Researcher: The target is D,D-heptose 1,7-bisphosphate phosphatase from Bacteroidota. Its sequence, numbered sequentially like the binder's: MQKAVFLDRDGVINDGTNYYTYTIDSFVFNPGIFEGLRMLQEQGYMLIVITNQSGVAKGVYTIADVESVHAHMVTQLQKRGITITHVYYCPHHPDVSTCQCRKPGTLLFEQAIAAYNIDIKKSYMIGDSKRDIEAAQKVGIQGILIAKNESIVPYCNTIISHE
The template to begin with is a nanobody: DVQLVESGGGLVNPGGSLRLSCAASGRTISDLTMGWFRQAPGKEREFVVAITLFGTTSDAVSLEGRFTISRDNAKNTVYLQINSLRPEDTAVYYCASSFIQNQDGRLPEGLYVYWGQGTLVTVSS

Structure prediction before any mutation:
């Protein structure tokens, strides 16, 4: 079974100061993210992104915008030796429709766990919102709640020191 | 950075009750796993109780439900209620916290990153 770190995108990987980040120009990596992700990867953690992208349902941006930003994110991380195994996103919002994929819903976690044979007891979710932690706990994955835009490095240090 | 300060320890008679307090600063306790540990003379520190950020609590089964954790988010303070005190409950009691969240707050001790200085509870024999 494969251990993993699941990550929220906005406020964790990229600066989440603005409510919506949907262009390459506005996508800014947070301080310490490259160092933190490399630390996790070097300790054998698979890296998976799970993000709510409600701007699609709200008409602020498109699926094409989301996928363009995600392709940019993955490419920039890969240039720095960091592999993101998969980026899962939910394009829905409860004001528009119902779904099972928007966190704290668990569908995207369940899909990742099945697809990659994830060892949930050795895995973590890093998010800047309680809904990230709630979703992870429902599937038995340990949560780490950080402040928006906080460096993940100290949390990564704790994870790798205790494995 | 999180600072934890325990208070409320003292000398109590067997069968009595005591409430310990843990005042936190630096982060909101409702964003953390909060727990209590104790160390009796000559023994290793042991888990007592914990509360998760969502309010789920757990306790050490050996303590027979005599220890209850609660929190007051407005005061950023966690409490330990100890009932039916016994001489073997004599220990230094530590408040601790972790940014790691699981379903019941039962984490390995090494994952609790922030610790108070401890408060001594003595139960007369």
């Amino acid at each position: 079974m494969q251990k993993a770190v699941f990550l929220d995108r906005d406020g964790v990987i990229n600066d989440g100061t603005n409510y919506y980040t949907y262009t390459i120009d506005s996508f800014v990596f947070n301080p310490g993210i490259f160092e933190g992700l490399r630390m996790l990867q070097e300790q054998g953690y698979m890296l998976i992104v799970i993000t709510n992208q409600s701007g699609v349902a709200k008409g602020v941006y498109t699926i094409a915008d989301v996928e363009s930003v995600h392709a940019h994110m993955v490419t920039q991380l890969q240039k720095r030796g960091i592999t993101i195994t998969h980026v899962y996103y939910c394009p829905h919002h409860p004001d528009v429709s119902t779904c099972q994929c928007r966190k704290p819903g668990t569908l995207l976690f369940e899909q990742a766990i099945a697809a990659y044979n994830i060892d949930i007891k050795k895995s973590y979710m890093i998010g800047d919102s309680k809904r990230d932690i709630e979703a992870a706990q429902k599937v038995g994955i340990q949560g780490i709640l950080i402040a928006k835009n906080e460096s993940i490095v100290p949390y990564c240090n704790t994870i790798i020191s205790h494995e | 950075d999180v600072q934890l300060v325990e208070s409320g320890g003292g000398l109590v008679n067997p069968g009595g009750s005591l409430r310990l307090s843990c005042a936190a600063s630096g982060r909101t306790i409702s964003d953390l796993t909060m727990g209590w540990f104790r160390q009796a003379p000559g023994k290793e520190r042991e888990f007592v109780v914990a509360i998760t950020l969502f309010g789920t609590t757990s306790d050490a089964v050996s303590l027979e439900g005599r220890f209850t954790i609660s929190r007051d988010n407005a005061k950023n303070t966690v409490y330990l209620q100890i009932n039916s005190l016994r001489p073997e409950d004599t220990a230094v009691y530590y408040c601790a916290s972790s940014f790691i969240q699981n379903q019941d707050g039962r984490l390995p001790e090494g994952l609790y990153v922030y610790w108070g200085q401890g408060t001594l509870v003595t139960v007369s024999s």

Modeller: Every structure and binding effect discussed here is computed; none has been measured in an experiment.

Researcher: Could you kindly advise me whether Q101S plus Q103R, both in the binder's CDR3 loop, weakens or strengthens its grip on the target?

Modeller: Strengthens it, according to the prediction, so this mutant becomes the template. Gln101 packs on target Ile133 and Gly143; Ser101 gives up that packing, hydrogen-bonds to target Gln137 and keeps the backbone-to-backbone bond with Gly143. Arg103 reaches the backbone of both Gln137 and Lys138, where Gln103 reaches only Gln137. The longer, charged side chain may help, but the two mutations aren't separated.

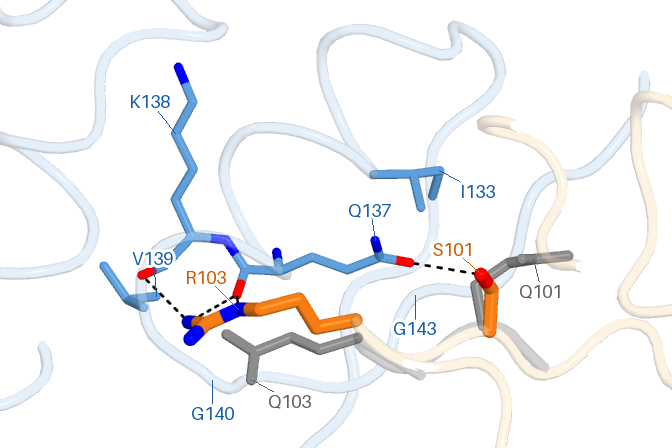
Q101S and Q103R near target residues Ile133, Gln137, Lys138, Val139, Gly140 and Gly143, with old side chains gray, new ones orange and the target blue. In every panel, a dashed line is a polar contact in that particular model; the discussion ignores those that don't recur across predictions.

Researcher: I'd be much obliged if you could tell me whether S30D with D31Y, neighbours in CDR1, improves the affinity of this binder for the target.

Modeller: No, predicted affinity is steady, and the template stays. The acid effectively moves over by one: Asp30 takes up the salt bridge with target Lys130 that Asp31 makes in the template. Tyr31 packs on target Leu145, Ile146 and Ala147, and the binder's Arg27 gains a salt bridge with Glu150. Against that, the binder's Phe99 loses its packing on Ile144 and Thr158. Gains and losses may simply offset each other.

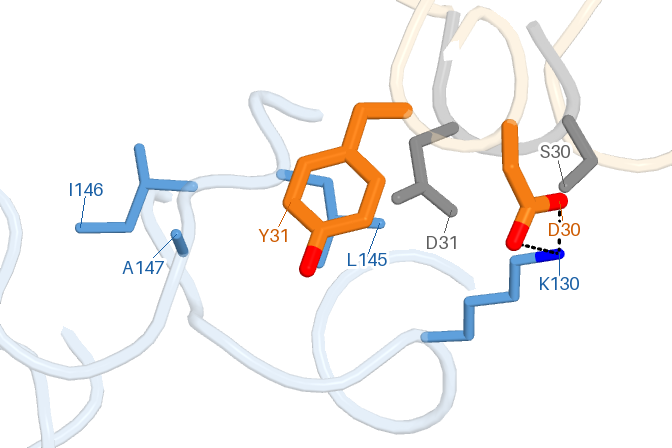
S30D and D31Y beside target residues Lys130, Leu145, Ile146 and Ala147.

Researcher: Is binding better after F99M and V113P, both in CDR3, or not?

Modeller: Not. It's predicted to be worse, so the template is kept. Phe99 packs on target Ile144, Tyr155 and Thr158; Met99 keeps only Tyr155, though it adds a backbone-to-backbone hydrogen bond with Leu145. Residue 113 makes only marginal contact with Thr158 either way. Losing the aromatic ring's broad packing is a plausible reason, but this pair alone can't show which mutation does the harm.

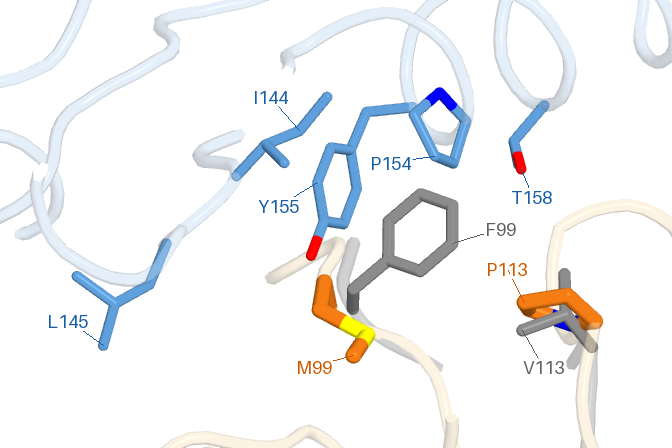
F99M and V113P near target residues Ile144, Leu145, Pro154, Tyr155 and Thr158.

Researcher: Is complex formation with the target favoured or disfavoured by D31Y together with N102S, one in CDR1 and one in CDR3?

Modeller: Neither; formation is predicted to be unaffected, and the template stands. Tyr31 again trades the Lys130 salt bridge for packing on target Leu145, Ile146 and Ala147, and Arg27 again pairs with Glu150. This time Ser30 loses its backbone hydrogen bond to Lys130, and no acid replaces the lost charge pairing. Residue 102 has only slight contact with Gln137 before and after. New nonpolar contact probably pays for the lost polar ones.

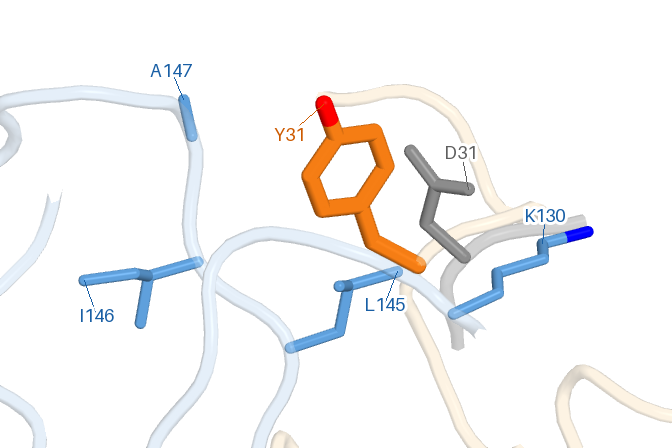
D31Y beside target residues Lys130, Leu145, Ile146 and Ala147.

Researcher: Answer with up, down, or flat: how does the F99M, N102D mutant affect binding?

Modeller: Down, by prediction. The template doesn't change. Met99 holds on to target Tyr155 but loses Ile144 and Thr158, while Asp102 stays at the edge, lightly touching Gln137 and Gln142. F99M is now in two weakened mutants with different partners, which makes it the likelier culprit in both, though neither tests it alone.

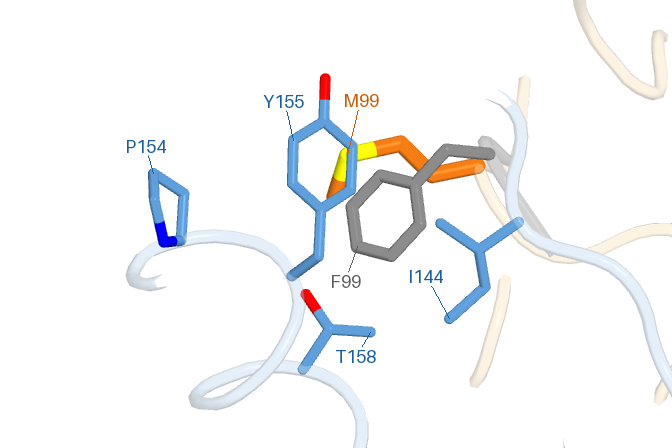
F99M near target residues Ile144, Pro154, Tyr155 and Thr158.

Researcher: Could you kindly advise me whether S30R in CDR1 with L53V in CDR2 weakens or strengthens the grip of this binder on the target?

Modeller: Weakens it, and the predicted loss is large; the template remains. Both residues face target Lys130. Ser30 offers it a backbone hydrogen bond, whereas Arg30 brings a second positive charge close by. Leu53 packs on the same lysine, and the shorter Val53 hardly reaches it. Repulsion between like charges is a reasonable explanation, with the lost packing perhaps adding to it.

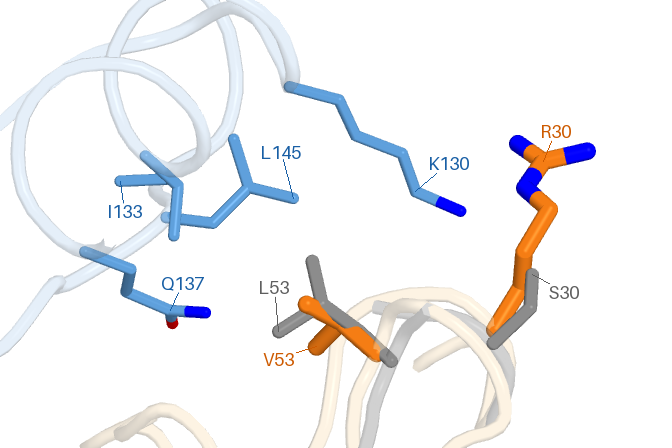
S30R and L53V around target residues Lys130, Ile133, Gln137 and Leu145.

Researcher: I'd be much obliged if you could tell me whether D31I with F99I improves the affinity of this binder for the target.

Modeller: No, predicted affinity drops sharply, and the template holds. Ile31 keeps packing on target Leu145 but can't form the salt bridge with Lys130, and Ser30's backbone bond to that lysine goes too. Ile99 retains Tyr155 and Thr158 but not Ile144. Arg27 does gain its salt bridge with Glu150, evidently not enough to compensate. Unlike tyrosine at 31, isoleucine adds no contact with Ile146 or Ala147, which may be why it fares worse.

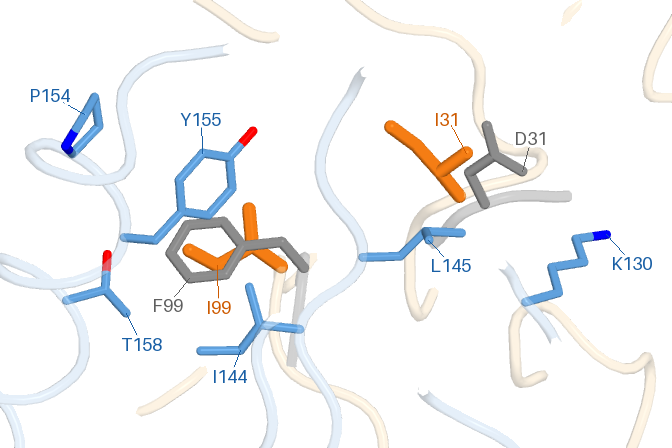
D31I and F99I near target residues Lys130, Ile144, Leu145, Pro154, Tyr155 and Thr158.

Researcher: Is binding better after S30W, F99L, S101L and G110H, all made at once, or not?

Modeller: Not. It's predicted to be far worse, and the template is unchanged. The model can't settle on how this mutant sits, so its new contacts can't be read. What is at stake is clear from the template: Ser30's backbone bond to target Lys130, Phe99's packing, Ser101's bonds to Gln137 and Gly143, and Gly110's backbone bond to His162. Replacing small residues with bulky ones at three positions may disturb the fit, but no single mutation can be blamed.

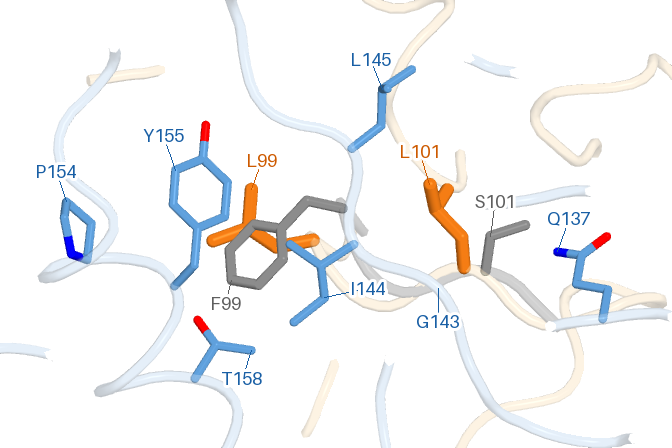
F99L and S101L near target residues Gln137, Gly143, Ile144, Leu145, Pro154, Tyr155 and Thr158.

Researcher: Is complex formation with the target favoured or disfavoured by D31Y, F99A, N102S and L107I combined?

Modeller: Favoured, by prediction, and this mutant becomes the template. Tyr31 packs on target Leu145, Ile146 and Ala147, and Arg27 pairs with Glu150. Ala99 keeps only Tyr155, yet Pro108 regains packing on His162. D31Y with N102S is flat without the other two, so the gain seems to need F99A, L107I or both. Residue 107 has no lasting target contact, and the contacts don't explain why a smaller residue at 99 should help.

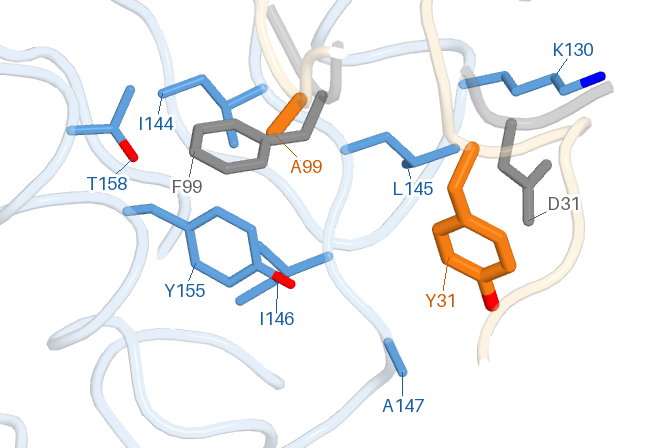
D31Y and F99A near target residues Lys130, Ile144, Leu145, Ile146, Ala147, Tyr155 and Thr158.

Researcher: Answer with up, down, or flat: how does the F54S, I100E mutant, changed in CDR2 and CDR3, affect binding?

Modeller: Down, and by a lot, in the prediction; the template stays. In the template, Phe54 packs on target Lys130, Ile133, Glu134 and Gln137, and Ile100 packs on Tyr124, Gln142 and Ile144. The mutant has no reliable predicted placement. Swapping two nonpolar anchors for a small polar residue and a charged one likely costs much of the hydrophobic contact, though the shares can't be divided.

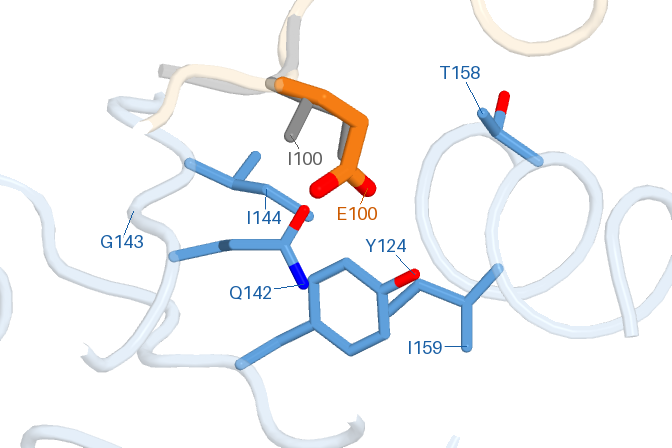
I100E, with the mutant laid onto the earlier design's pose, near target residues Tyr124, Gln142, Gly143, Ile144, Thr158 and Ile159.

Researcher: Could you kindly advise me whether P108V with L111I, both late in CDR3, weakens or strengthens the grip of this binder on the target?

Modeller: Weakens it greatly, by prediction, so the template is retained. Pro108 and Leu111 both pack on target His162. Val108 has no lasting contact with the target, and Ile111 only grazes the histidine. Ile100 gains packing on Thr158 and Ser101 a backbone bond to Gln137, but these don't rescue the mutant. All four side chains are nonpolar, so shape probably matters here more than polarity.

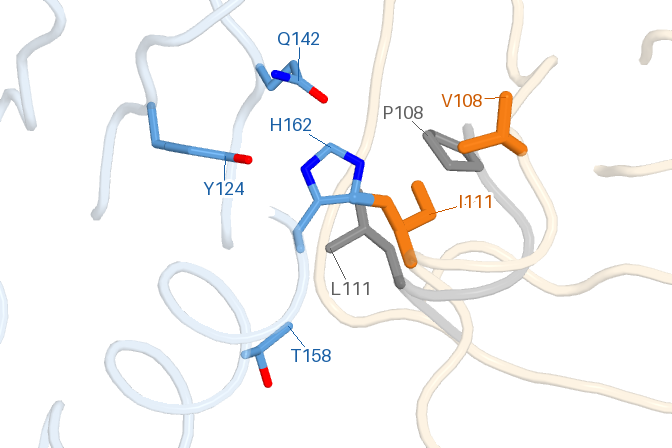
P108V and L111I near target residues Tyr124, Gln142, Thr158 and His162.

Researcher: I'd be much obliged if you could tell me whether Y31D with S101Q, which restores the starting residue at both positions, improves the affinity of this binder for the target.

Modeller: No, affinity is predicted to fall a long way, and the template is kept. Asp31 recovers the salt bridge with target Lys130 but loses Tyr31's packing on Ile146 and Ala147. Arg27's salt bridge with Glu150 goes as well. Gln101 packs on Ile133 and Gly143 again, in place of Ser101's hydrogen bond to Gln137. The lost aromatic contact may contribute, but the two reversals aren't separated.

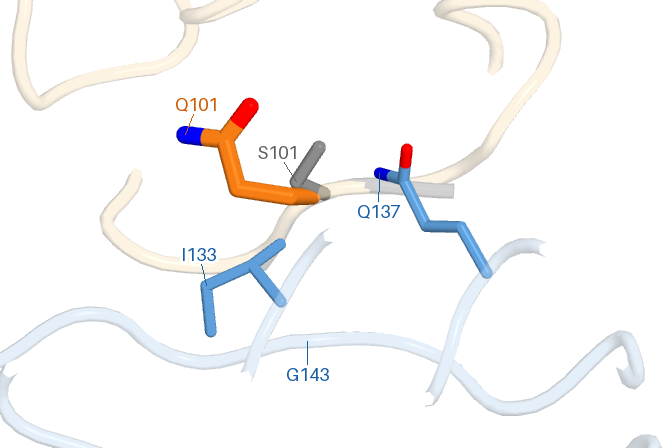
S101Q near target residues Ile133, Gln137 and Gly143.

Researcher: Is binding better after A99Y and R103N, both in CDR3, or not?

Modeller: Not. It's worse in the prediction, and the template remains. Tyr99 still packs on target Tyr155, as Ala99 does, so the large ring brings no additional partner. Asn103 keeps some packing on Gln137 but loses the hydrogen bonds to the backbone of Gln137 and Lys138. Val113 also drops its contact with Thr158. Asparagine's shorter reach is a likely part of the problem.

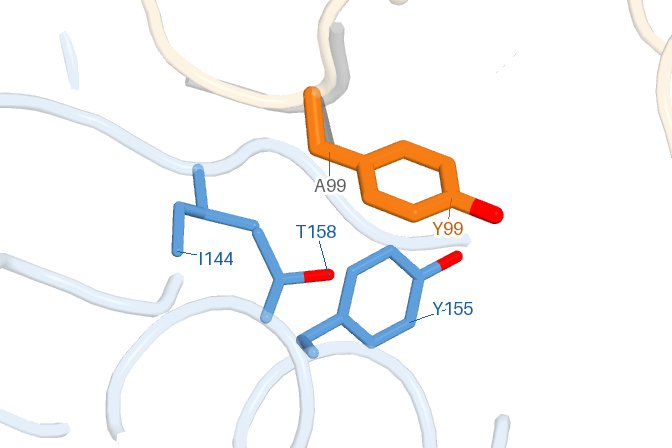
A99Y near target residues Ile144, Tyr155 and Thr158.

Researcher: Is complex formation with the target favoured or disfavoured by F54P in CDR2 with S101E in CDR3?

Modeller: Strongly disfavoured, by prediction, and the template is unchanged. The binder is modelled in a different place on the target: Glu101 hydrogen-bonds to His86, away from the original site, and Pro54 has no steady partner. In the template, Phe54 packs on four target residues. Losing that aromatic anchor may help dislodge the binder, but the larger, charged Glu101 could do so too.

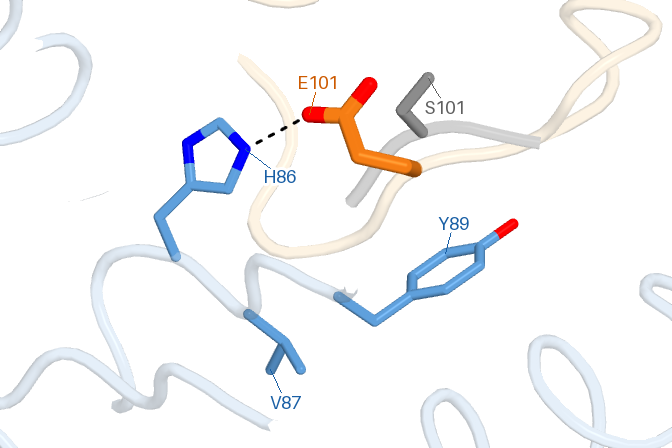
S101E near target residues His86, Val87 and Tyr89, with the old binder laid onto the new pose.

Researcher: Answer with up, down, or flat: how does the A99I, S101D, R103Y, L111S mutant affect binding?

Modeller: Down, with a large predicted loss; the template stays. No dependable arrangement emerges for this mutant either. It replaces Ser101, which bonds to target Gln137 and Gly143; Arg103, which bonds to the backbone of Gln137 and Lys138; and Leu111, which packs on His162. Removing arginine's charge and leucine's nonpolar bulk together is probably costly, but four simultaneous mutations hide the individual effects.

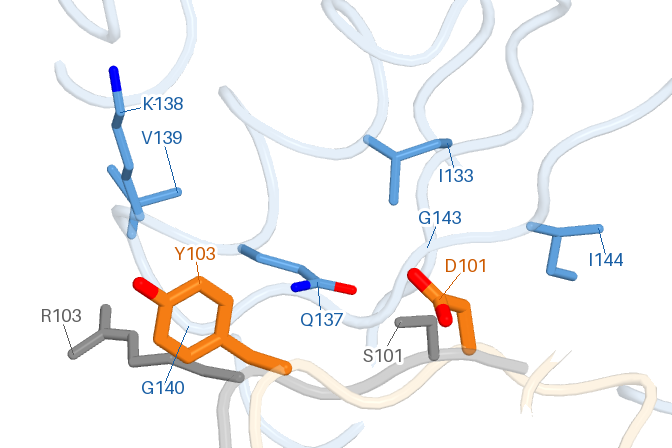
S101D and R103Y, with the mutant laid onto the earlier design's pose, near target residues Ile133, Gln137, Lys138, Val139, Gly140, Gly143 and Ile144.

Researcher: Could you kindly advise me whether T28S with S30D, both in CDR1, weakens or strengthens the grip of this binder on the target?

Modeller: Strengthens it, by prediction, and this mutant becomes the template. Ser30 only skims target Lys130 and Leu145, whereas Asp30 forms a salt bridge with Lys130. Tyr31 keeps its packing next door, so the site now has both the charge pair and the aromatic contact. Residue 28 has no lasting contact before or after, so the opposite charge at 30 is the likelier source of the gain.

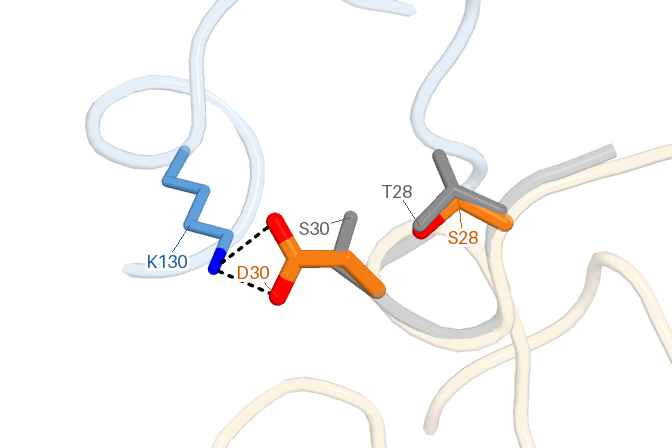
T28S and S30D near target residue Lys130.

Researcher: I'd be much obliged if you could tell me whether D30W with S101H improves the affinity of this binder for the target.

Modeller: No, predicted affinity drops steeply, and the template holds. Trp30 packs on target Lys130 but can't replace the salt bridge. His101 packs on Gly143 and Ile144 and still bonds to Gln137, now through its backbone. Nearby, Phe54 loses Gln137 and Arg103 its bond to the backbone of Lys138. The lost charge pair and a bulkier residue at 101 are both plausible causes.

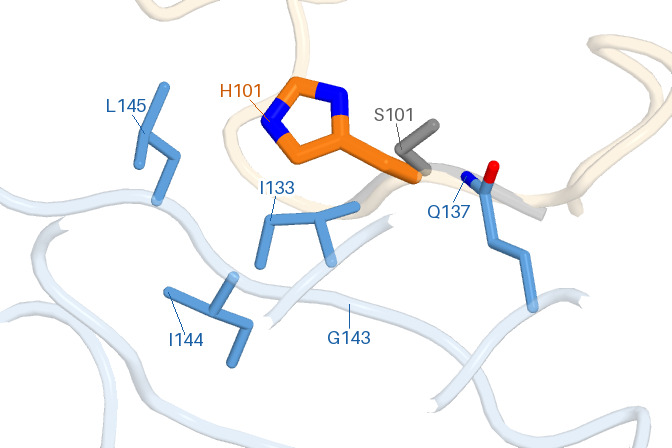
S101H near target residues Ile133, Gln137, Gly143, Ile144 and Leu145.

Researcher: Which design is the overall best?

Modeller: The T28S, S30D mutant, predicted to bind far better than the starting nanobody: DVQLVESGGGLVNPGGSLRLSCAASGRSIDYLTMGWFRQAPGKEREFVVAITLFGTTSDAVSLEGRFTISRDNAKNTVYLQINSLRPEDTAVYYCASSAISSRDGRIPEGLYVYWGQGTLVTVSS

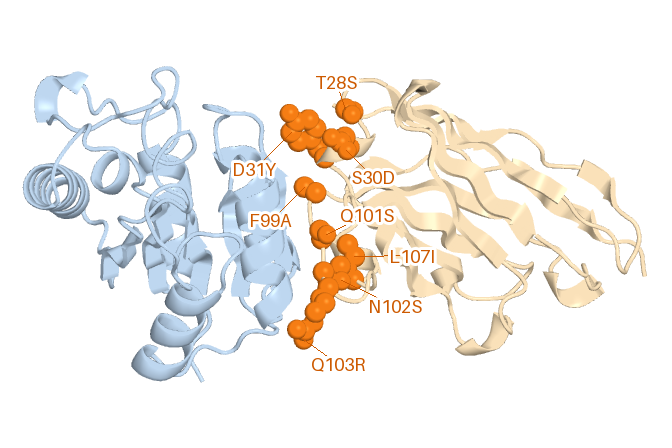
The whole final complex, with the target pale blue, the binder pale orange and the side chains that differ from the start shown as orange spheres.

Researcher: What does this target want from a binder?

Modeller: The predictions favor an acid at binder position 30 to pair with target Lys130, and an aromatic at 31 to pack on Leu145, Ile146 and Ala147. Tyr31 alone with N102S is flat, so its value seems to depend on its surroundings. Arginine or tryptophan at 30 appears only in much weaker mutants.

In CDR2, they favor keeping Phe54 as a broad nonpolar anchor, and Leu53 beside Lys130. In CDR3, they favor nonpolar Ile100 against Tyr124 and Ile144, with Pro108 and Leu111 against His162.

Position 101 favors small, polar serine: leucine, glutamine, glutamate, aspartate and histidine all come with large losses, though always alongside other mutations. Position 103 favors arginine, which can reach the backbone around Gln137 and Lys138; asparagine and tyrosine both occur in weaker mutants. At 99, alanine is in the best design, while methionine, leucine, isoleucine and tyrosine appear only in losing combinations. The reason is unclear.

So the things to avoid are positive charge near Lys130, polar or charged replacements for the nonpolar anchors, and bulk at 101. Most of these lessons come from combined mutations, so testing each one singly is the natural next check.